Engineer: The target is acetylglutamate kinase from Alphaproteobacteria. The site is mostly helical, with a strand and some loops, and the binder is a 63-residue minibinder.

Target: MQTYSFSLPREPDLDDLADLAEQAFARLPEPFRIACGRVVFRVAEAADPATLRALGLSHPLQLAGLYRGASVRLEIANSGHLPPPEVWLYRAAIVQEWRSRGNVSLADMVSHVLVHEIGHHMGLSDADMARLEAEDEAAD

Starting binder: MSPHEELVEKFRKALKVVNANESDEEIDEEEAQEIIEDFDSYLYELDEAGIGLEEEQNKIYIN

In silico complex, binder last:
Amino acid sequence: MQTYSFSLPREPDLDDLADLAEQAFARLPEPFRIACGRVVFRVAEAADPATLRALGLSHPLQLAGLYRGASVRLEIANSGHLPPPEVWLYRAAIVQEWRSRGNVSLADMVSHVLVHEIGHHMGLSDADMARLEAEDEAAD
Amino acid sequence: MSPHEELVEKFRKALKVVNANESDEEIDEEEAQEIIEDFDSYLYELDEAGIGLEEEQNKIYIN
Repeated sequence: MQTYSFSLPREPDLDDLADLAEQAFARLPEPFRIACGRVVFRVAEAADPATLRALGLSHPLQLAGLYRGASVRLEIANSGHLPPPEVWLYRAAIVQEWRSRGNVSLADMVSHVLVHEIGHHMGLSDADMARLEAEDEAAD
Repeated sequence: MSPHEELVEKFRKALKVVNANESDEEIDEEEAQEIIEDFDSYLYELDEAGIGLEEEQNKIYIN
């Protein structure tokens, strides 16, 4: 006979991800926070199929985060006349990566994704971010 | 070093400070403050010179 016990599969939900993202943002140095004053932060289960197709991706688990909008400098130059930039965090991909690694907290995983997208807001391109990652890999 | 390359390098350093704070790792507080202040100052320099940078509108960036 099996008794029902506390749930090992207490899966983080969208509210958990949003809380962790808010906490991560609050810990950022002030220049990062001020620069993101108009950024809209969103959490969703996964990117929709149209978004994945536009990015050349075939599976929602391939996309943990997304930045949509102009950089902070162009955004400031057009104050009030451009749609606010958006940072999206995708729960399914983030949780899968977190469980796959097994050696980091969910809070750290969320913070990593959030800060990466803020880098795009600061003006770093996809090529810039790829170069930083490639430099880490070149270290043997 | 171009202004864009300089932005990337300063962001890299600032990320190390952010990552150290989140992991509660011990860091040299004076050095960390200098890195953050340098990044902040550079953002303002780019803002004052912003006409010279390539403009990016409605772009999507992938993580």

Analyst: The structures and binding changes all come from computational prediction, and none is measured. Each mutant is built on and compared with the reference, the best design so far.

Engineer: Is N21→I harmful or helpful?

Analyst: Neither, the prediction suggests. This puts a hydrophobic side chain in the binder's first helix, but neither the start nor the mutant docks convincingly, so there are no reliable contacts to compare. The start remains the reference.

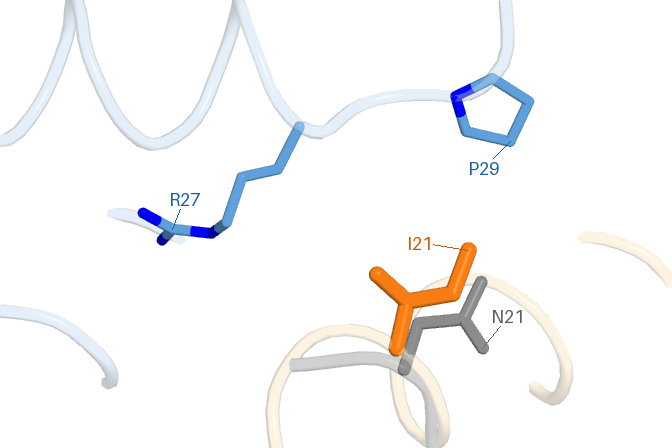
N21→I near target R27 and P29, with the old side chain gray, the new one orange and target residues blue. In every panel, a dashed line is a polar contact in that particular model; the description keeps to bonds found in a majority of the models.

Engineer: Before I order R12→M with D47→N, does the pair hurt binding?

Analyst: Yes, predicted binding suffers. Each binder helix loses a charge, but with no dependable placement for either design, contacts can't explain the drop. Both mutations are left behind.

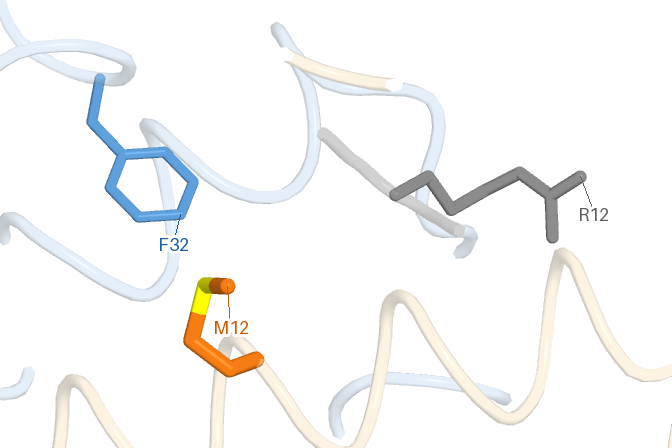
R12→M near target F32, with the old binder laid onto the new pose.

Engineer: Estimate whether D40→F improves, impairs or maintains binding.

Analyst: It is predicted to improve it greatly. The binder now takes a definite position, with F40 in its second helix resting against target P31, F32, A35 and M122. That nonpolar patch plausibly welcomes an aromatic ring, whereas burying aspartate's charge would be costly. This becomes the reference.

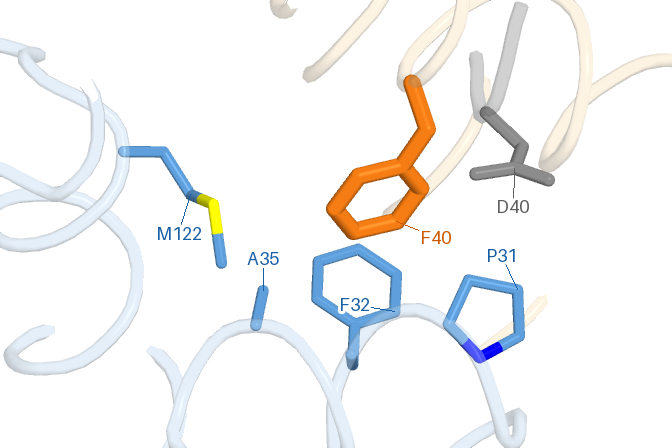
D40→F with target P31, F32, A35 and M122.

Engineer: Would F40→L make the binder better?

Analyst: Probably not; it looks far worse in the prediction. Leucine still meets target P31, F32 and M122 but misses A35. Binder Q33, I36 and L43 gain contacts on that patch, while V8, F11 and L46 lose theirs with target L124, M122 and R73, respectively. Hydrophobicity alone seems insufficient, and the ring's size and shape may set how both helices sit. F40 stays.

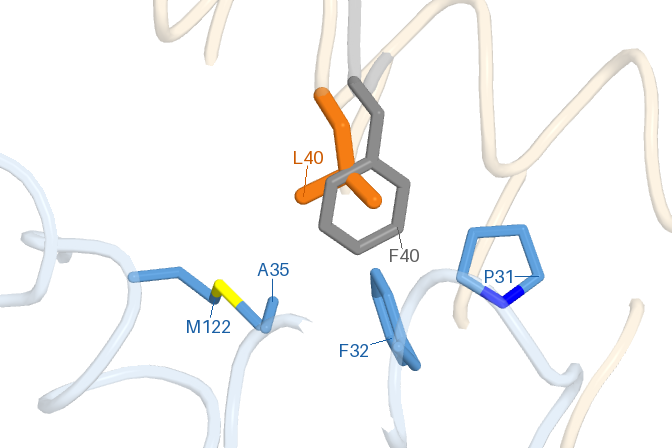
F40→L with target P31, F32, A35 and M122.

Engineer: How's binding affected by F11→L with K59→Y?

Analyst: Very negatively, as modelled, and the binder no longer docks reliably. In the reference, F11 on the first helix nestles among target F32, G119, M122, L124, M129 and L132, while K59 on the binder's strand lies against target H120 and D126. Leucine may underfill that pocket, and tyrosine removes a positive charge near an aspartate. Either could be responsible, and neither is kept.

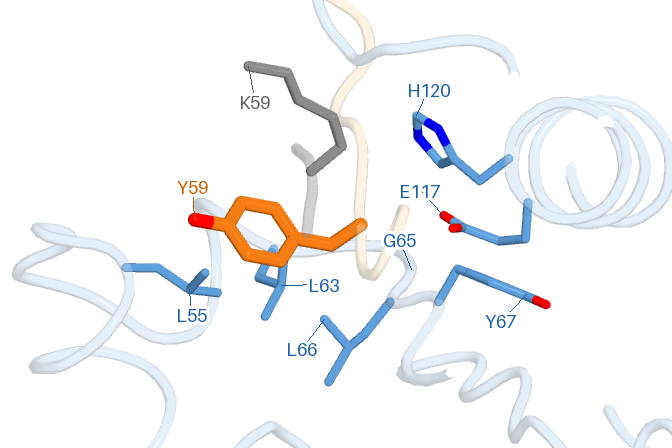
K59→Y laid onto the earlier design's pose, with target L55, L63, G65, L66, Y67, E117 and H120.

Engineer: Does R12→H with F40→V give the target a stronger partner than the reference?

Analyst: No, a far weaker one is predicted. H12, in the first helix, keeps arginine's contact with target L132 and adds a hydrogen bond to D136. But V40 reaches only P31 of the target patch, and binder F11 loses target L132 amid shifts along the strand. The small valine is the likelier cause, given the leucine result, though this pair doesn't isolate it. The reference stands.

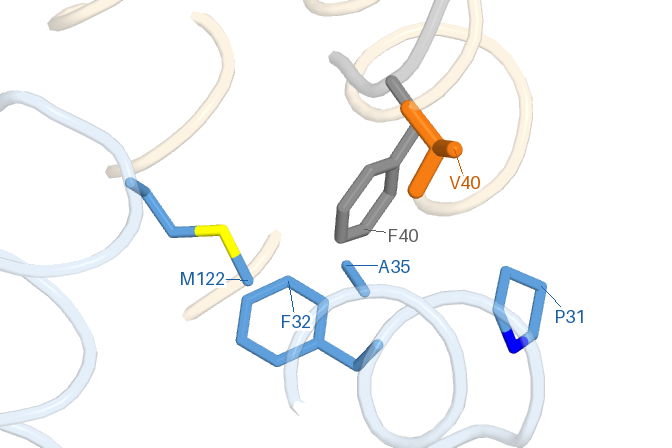
F40→V with target P31, F32, A35 and M122.

Engineer: Is I60→Q helpful or harmful?

Analyst: Apparently neither, going by the prediction. Isoleucine on the binder's strand leans on target L63, while glutamine only grazes that residue and others nearby. That packing seems to contribute little. I60 is retained.

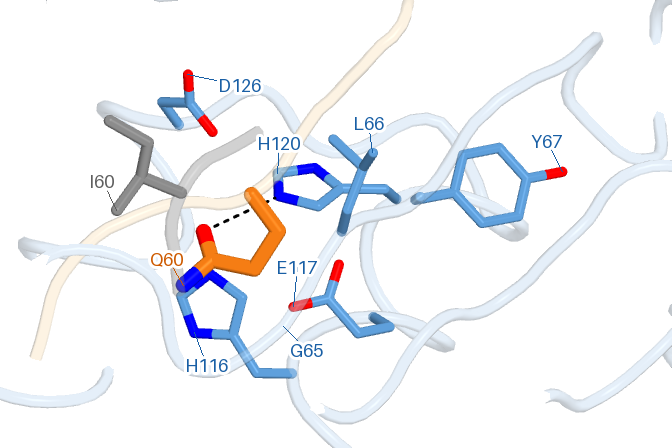
I60→Q with target G65, L66, Y67, H116, E117, H120 and D126, the old binder laid onto the new pose.

Engineer: Before E22→L goes on the order sheet, does it hurt binding?

Analyst: No, it is actually expected to help. Glutamate in the first helix hydrogen-bonds to target S111 but sits near the negative D108. Leucine fits against target A24 and S111 and makes a backbone hydrogen bond to R27. Binder D24 also gains a salt bridge to target R27, and binder E55 meets target L74. Relieved repulsion and new packing probably outweigh the lost bond. This is the new reference.

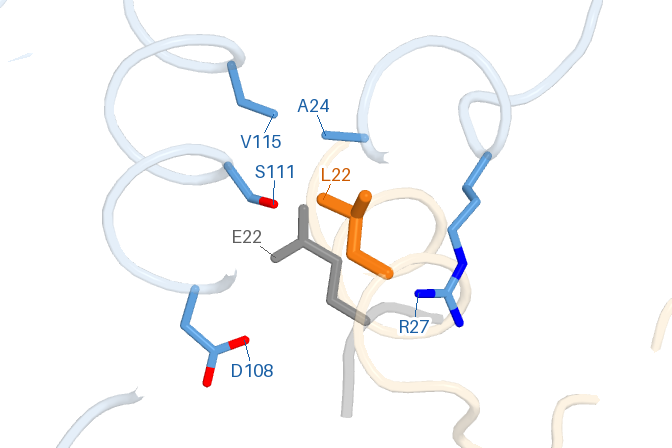
E22→L with target A24, R27, D108, S111 and V115.

Engineer: Do you expect V8→I with D24→E to improve, impair or maintain binding?

Analyst: They are expected to maintain it. In the first helix, I8 keeps target D128 and L132 but loses L124. In the loop, E24 preserves the salt bridge to target R27. Both mutations conserve the chemistry, which may explain the tie. Neither is adopted.

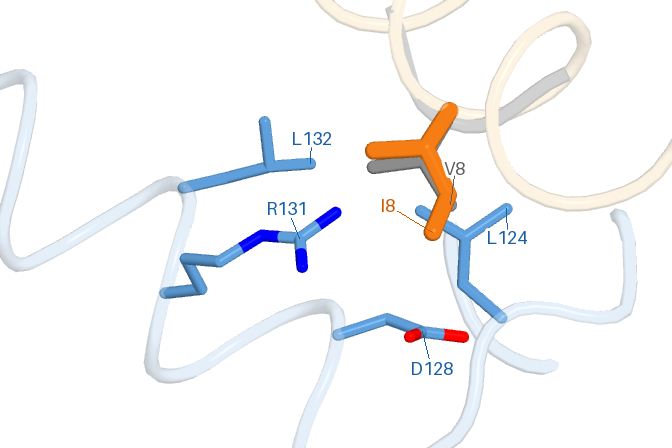
V8→I with target L124, D128, R131 and L132.

Engineer: Would N21→I with D47→A make a better binder?

Analyst: Probably, yes; predicted binding improves. Binder N21 only skims target R27 and P29, whereas I21 packs against P29 and forms a backbone hydrogen bond to R27. In the second helix, D47 hardly reaches target R73, while A47 settles against R73 and I76. Binder V18, I36 and L53 gain packing too, although L46, N58 and K59 lose hydrogen bonds. Closer nonpolar contact may be the benefit, but the credit can't be divided, since N21→I appears alone only in a design that doesn't dock reliably. Both enter the reference.

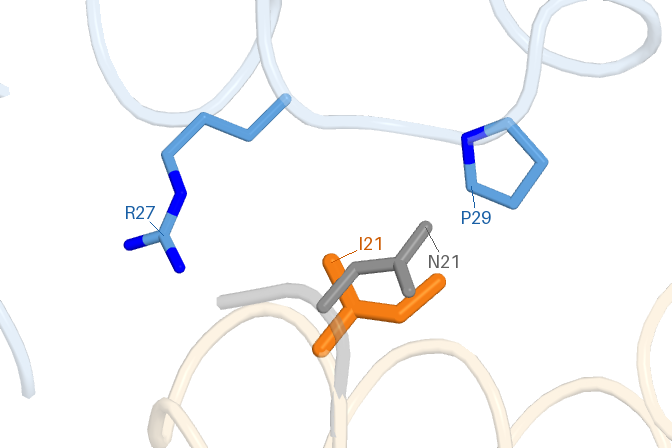
N21→I with target R27 and P29.

Engineer: How does Q57→E affect binding?

Analyst: It doesn't, really, as computed. This binder strand position keeps its packing against target R68 and adds a salt bridge to it. The cost of taking water away from the charges may offset their attraction. Q57 stays.

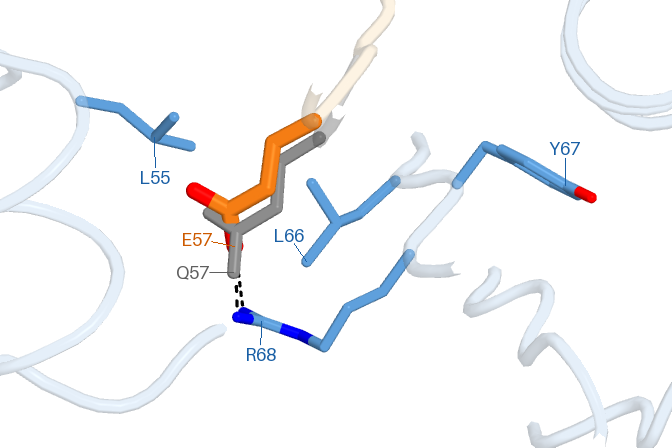
Q57→E with target L55, L66, Y67 and R68.

Engineer: Is the mutant with I51→V and E56→P a stronger partner for the target?

Analyst: No, it is modelled as an equivalent one. Binder loop position 51 keeps its backbone hydrogen bond to target R73. On the strand, E56 only brushes target Y67, G69 and S125, so little seems lost when proline makes no lasting contact. Binder E55 gains a hydrogen bond to target S71, but the reference is unchanged.

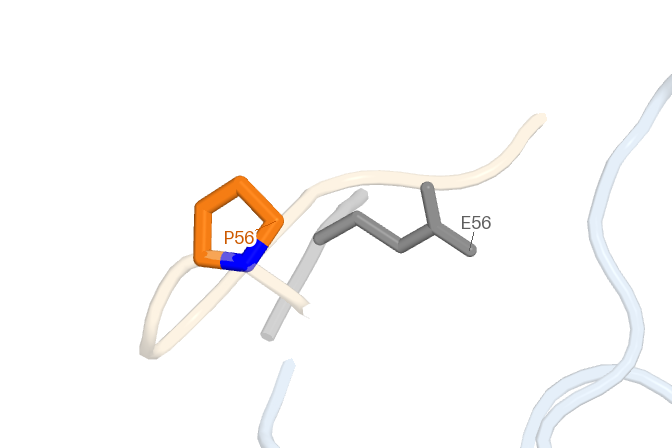
E56→P with the old binder laid onto the new pose and no target residue close enough to draw.

Engineer: Does E55→D harm or help?

Analyst: Neither, by the prediction. Glutamate on the binder's strand has only marginal contact with target G69, A70 and L74, while the shorter aspartate rests on L74. The charge is the same, and the extra contact seems too minor to matter. E55 remains.

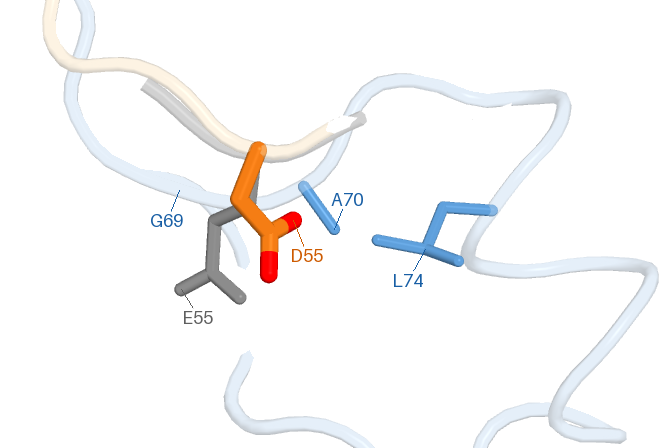
E55→D with target G69, A70 and L74.

Engineer: If I order F11→Y, does binding suffer?

Analyst: No, it's predicted to be essentially neutral. Tyrosine holds on to target F32, G119, M122 and L124 but gives up M129 and L132, and binder V8 and F39 lose some packing. An aromatic ring in this pocket may be enough, with the hydroxyl tolerated. The reference keeps F11.

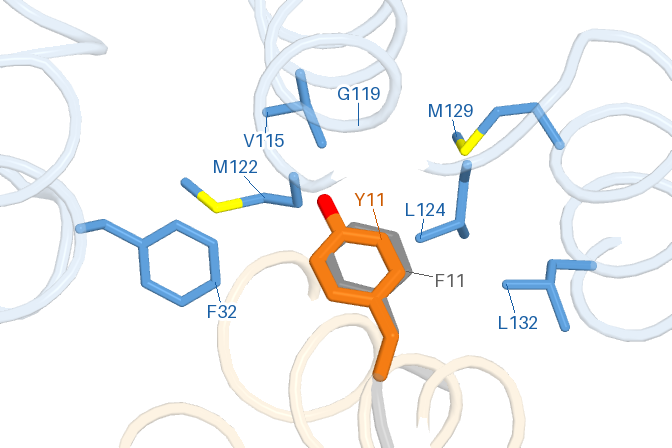
F11→Y with target F32, V115, G119, M122, L124, M129 and L132.

Engineer: What's your estimate for G52→D: improved, impaired or maintained binding?

Analyst: Likely maintained, as modelled. Either residue in this binder loop scarcely meets target R73, so the added negative charge finds no salt bridge. Binder V8 loses target L124 at no evident cost. G52 stays.

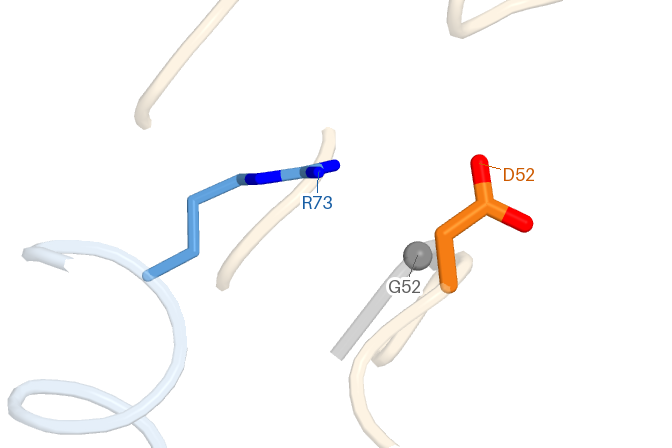
G52→D with target R73.

Engineer: Would Y61→W improve the binder?

Analyst: Probably not; predicted binding looks unchanged. Tyrosine on the binder's strand lies against target L57. Tryptophan instead meets target Y67, H120 and S125, pairing its backbone with that of Y67. This looks like an exchange between comparable arrangements, and it isn't carried forward.

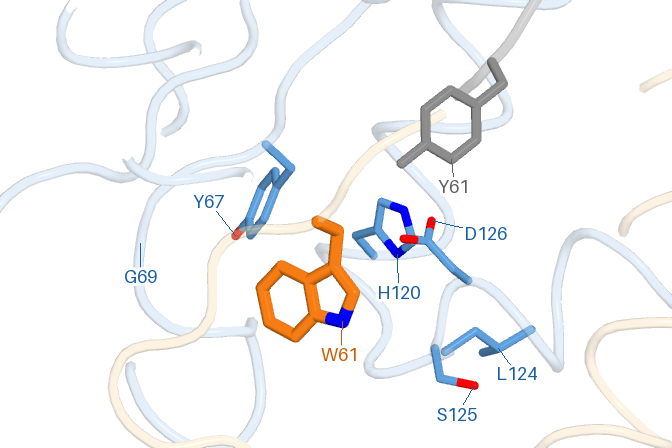
Y61→W with target Y67, G69, H120, L124, S125 and D126, the old binder laid onto the new pose.

Engineer: How's binding affected by N58→G with K59→R?

Analyst: Hardly at all, in the prediction. Binder N58 pairs with the backbone of target Y67 and touches H120, while binder K59 meets target L55 and L63 and makes a backbone hydrogen bond to D126. Glycine holds no stable contact, and arginine just grazes target G69. The contacts don't explain why those losses cost so little. The reference stands.

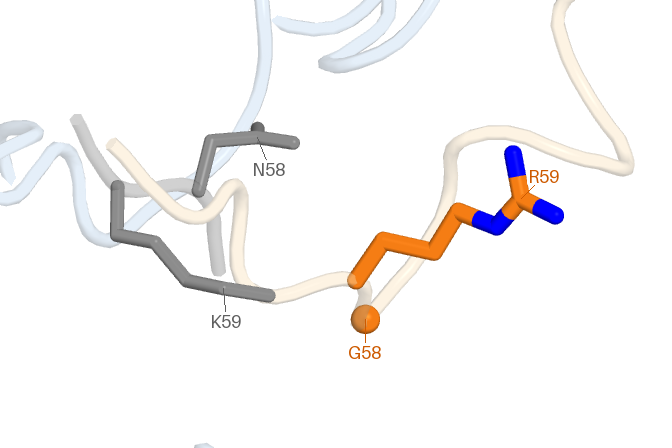
N58→G and K59→R with the old binder laid onto the new pose and no target residue close enough to draw.

Engineer: Do E56→I and Q57→Y together give the target a stronger partner?

Analyst: No, an equivalent one is expected. I56 packs against target Y67 and S71, replacing glutamate's faint contacts, while position 57 moves from target R68 to G69. Binder N58 and K59 gain hydrogen bonds to target R68 and Y67, respectively. Again the strand rearranges without apparent benefit, so neither mutation is kept.

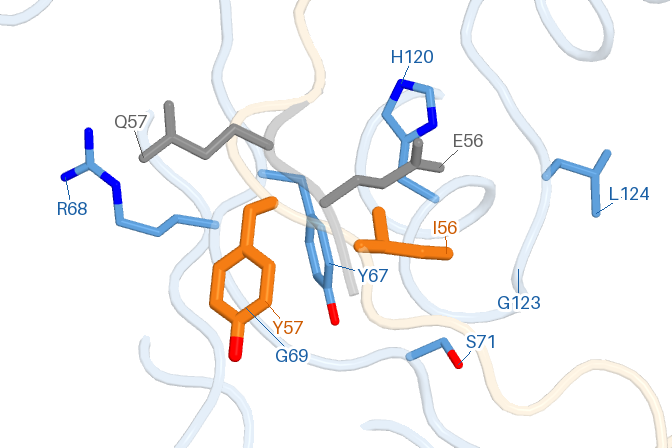
E56→I and Q57→Y with target Y67, R68, G69, S71, H120, G123 and L124.

Engineer: Which design is best overall?

Analyst: The one carrying N21→I, E22→L, D40→F and D47→A. It has a confidently modelled interface and is predicted to bind far better than the start.

Final binder: MSPHEELVEKFRKALKVVNAILSDEEIDEEEAQEIIEDFFSYLYELAEAGIGLEEEQNKIYIN

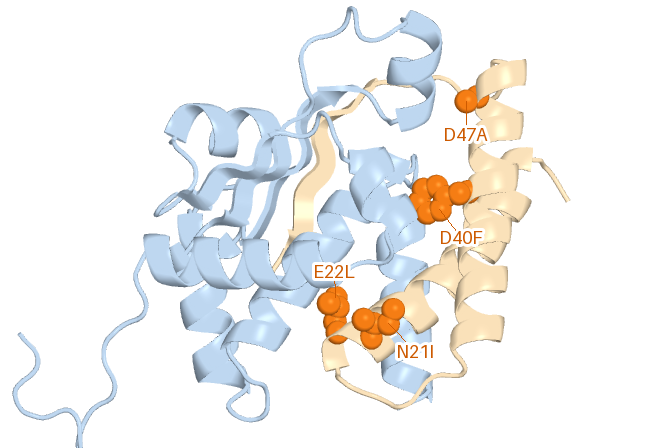
The whole final complex, with the target pale blue, the binder pale orange and side chains that differ from the start as orange spheres.

Engineer: What does this target want from a binder?

Analyst: Above all, the predictions favor phenylalanine at binder position 40, against target P31, F32, A35 and M122. Designs with aspartate, leucine or valine there fare far worse. They also favor keeping phenylalanine or tyrosine at 11, by target F32, M122 and L124, though the evidence against leucine there comes from a double mutant.

Around that core, they favor leucine at 22, avoiding a negative charge beside target D108. Isoleucine at 21 and alanine at 47 are favored as a pair, facing target P29 and the R73 and I76 surface, respectively. Either acidic residue at 24 keeps the salt bridge to target R27.

The binder's strand runs along the target's, but mutations confined to it and the preceding loop leave predicted binding about level, even when they add a salt bridge or hydrogen bonds. The predictions favor well-fitted nonpolar side chains on the two helices, with the aromatic anchors kept at full size.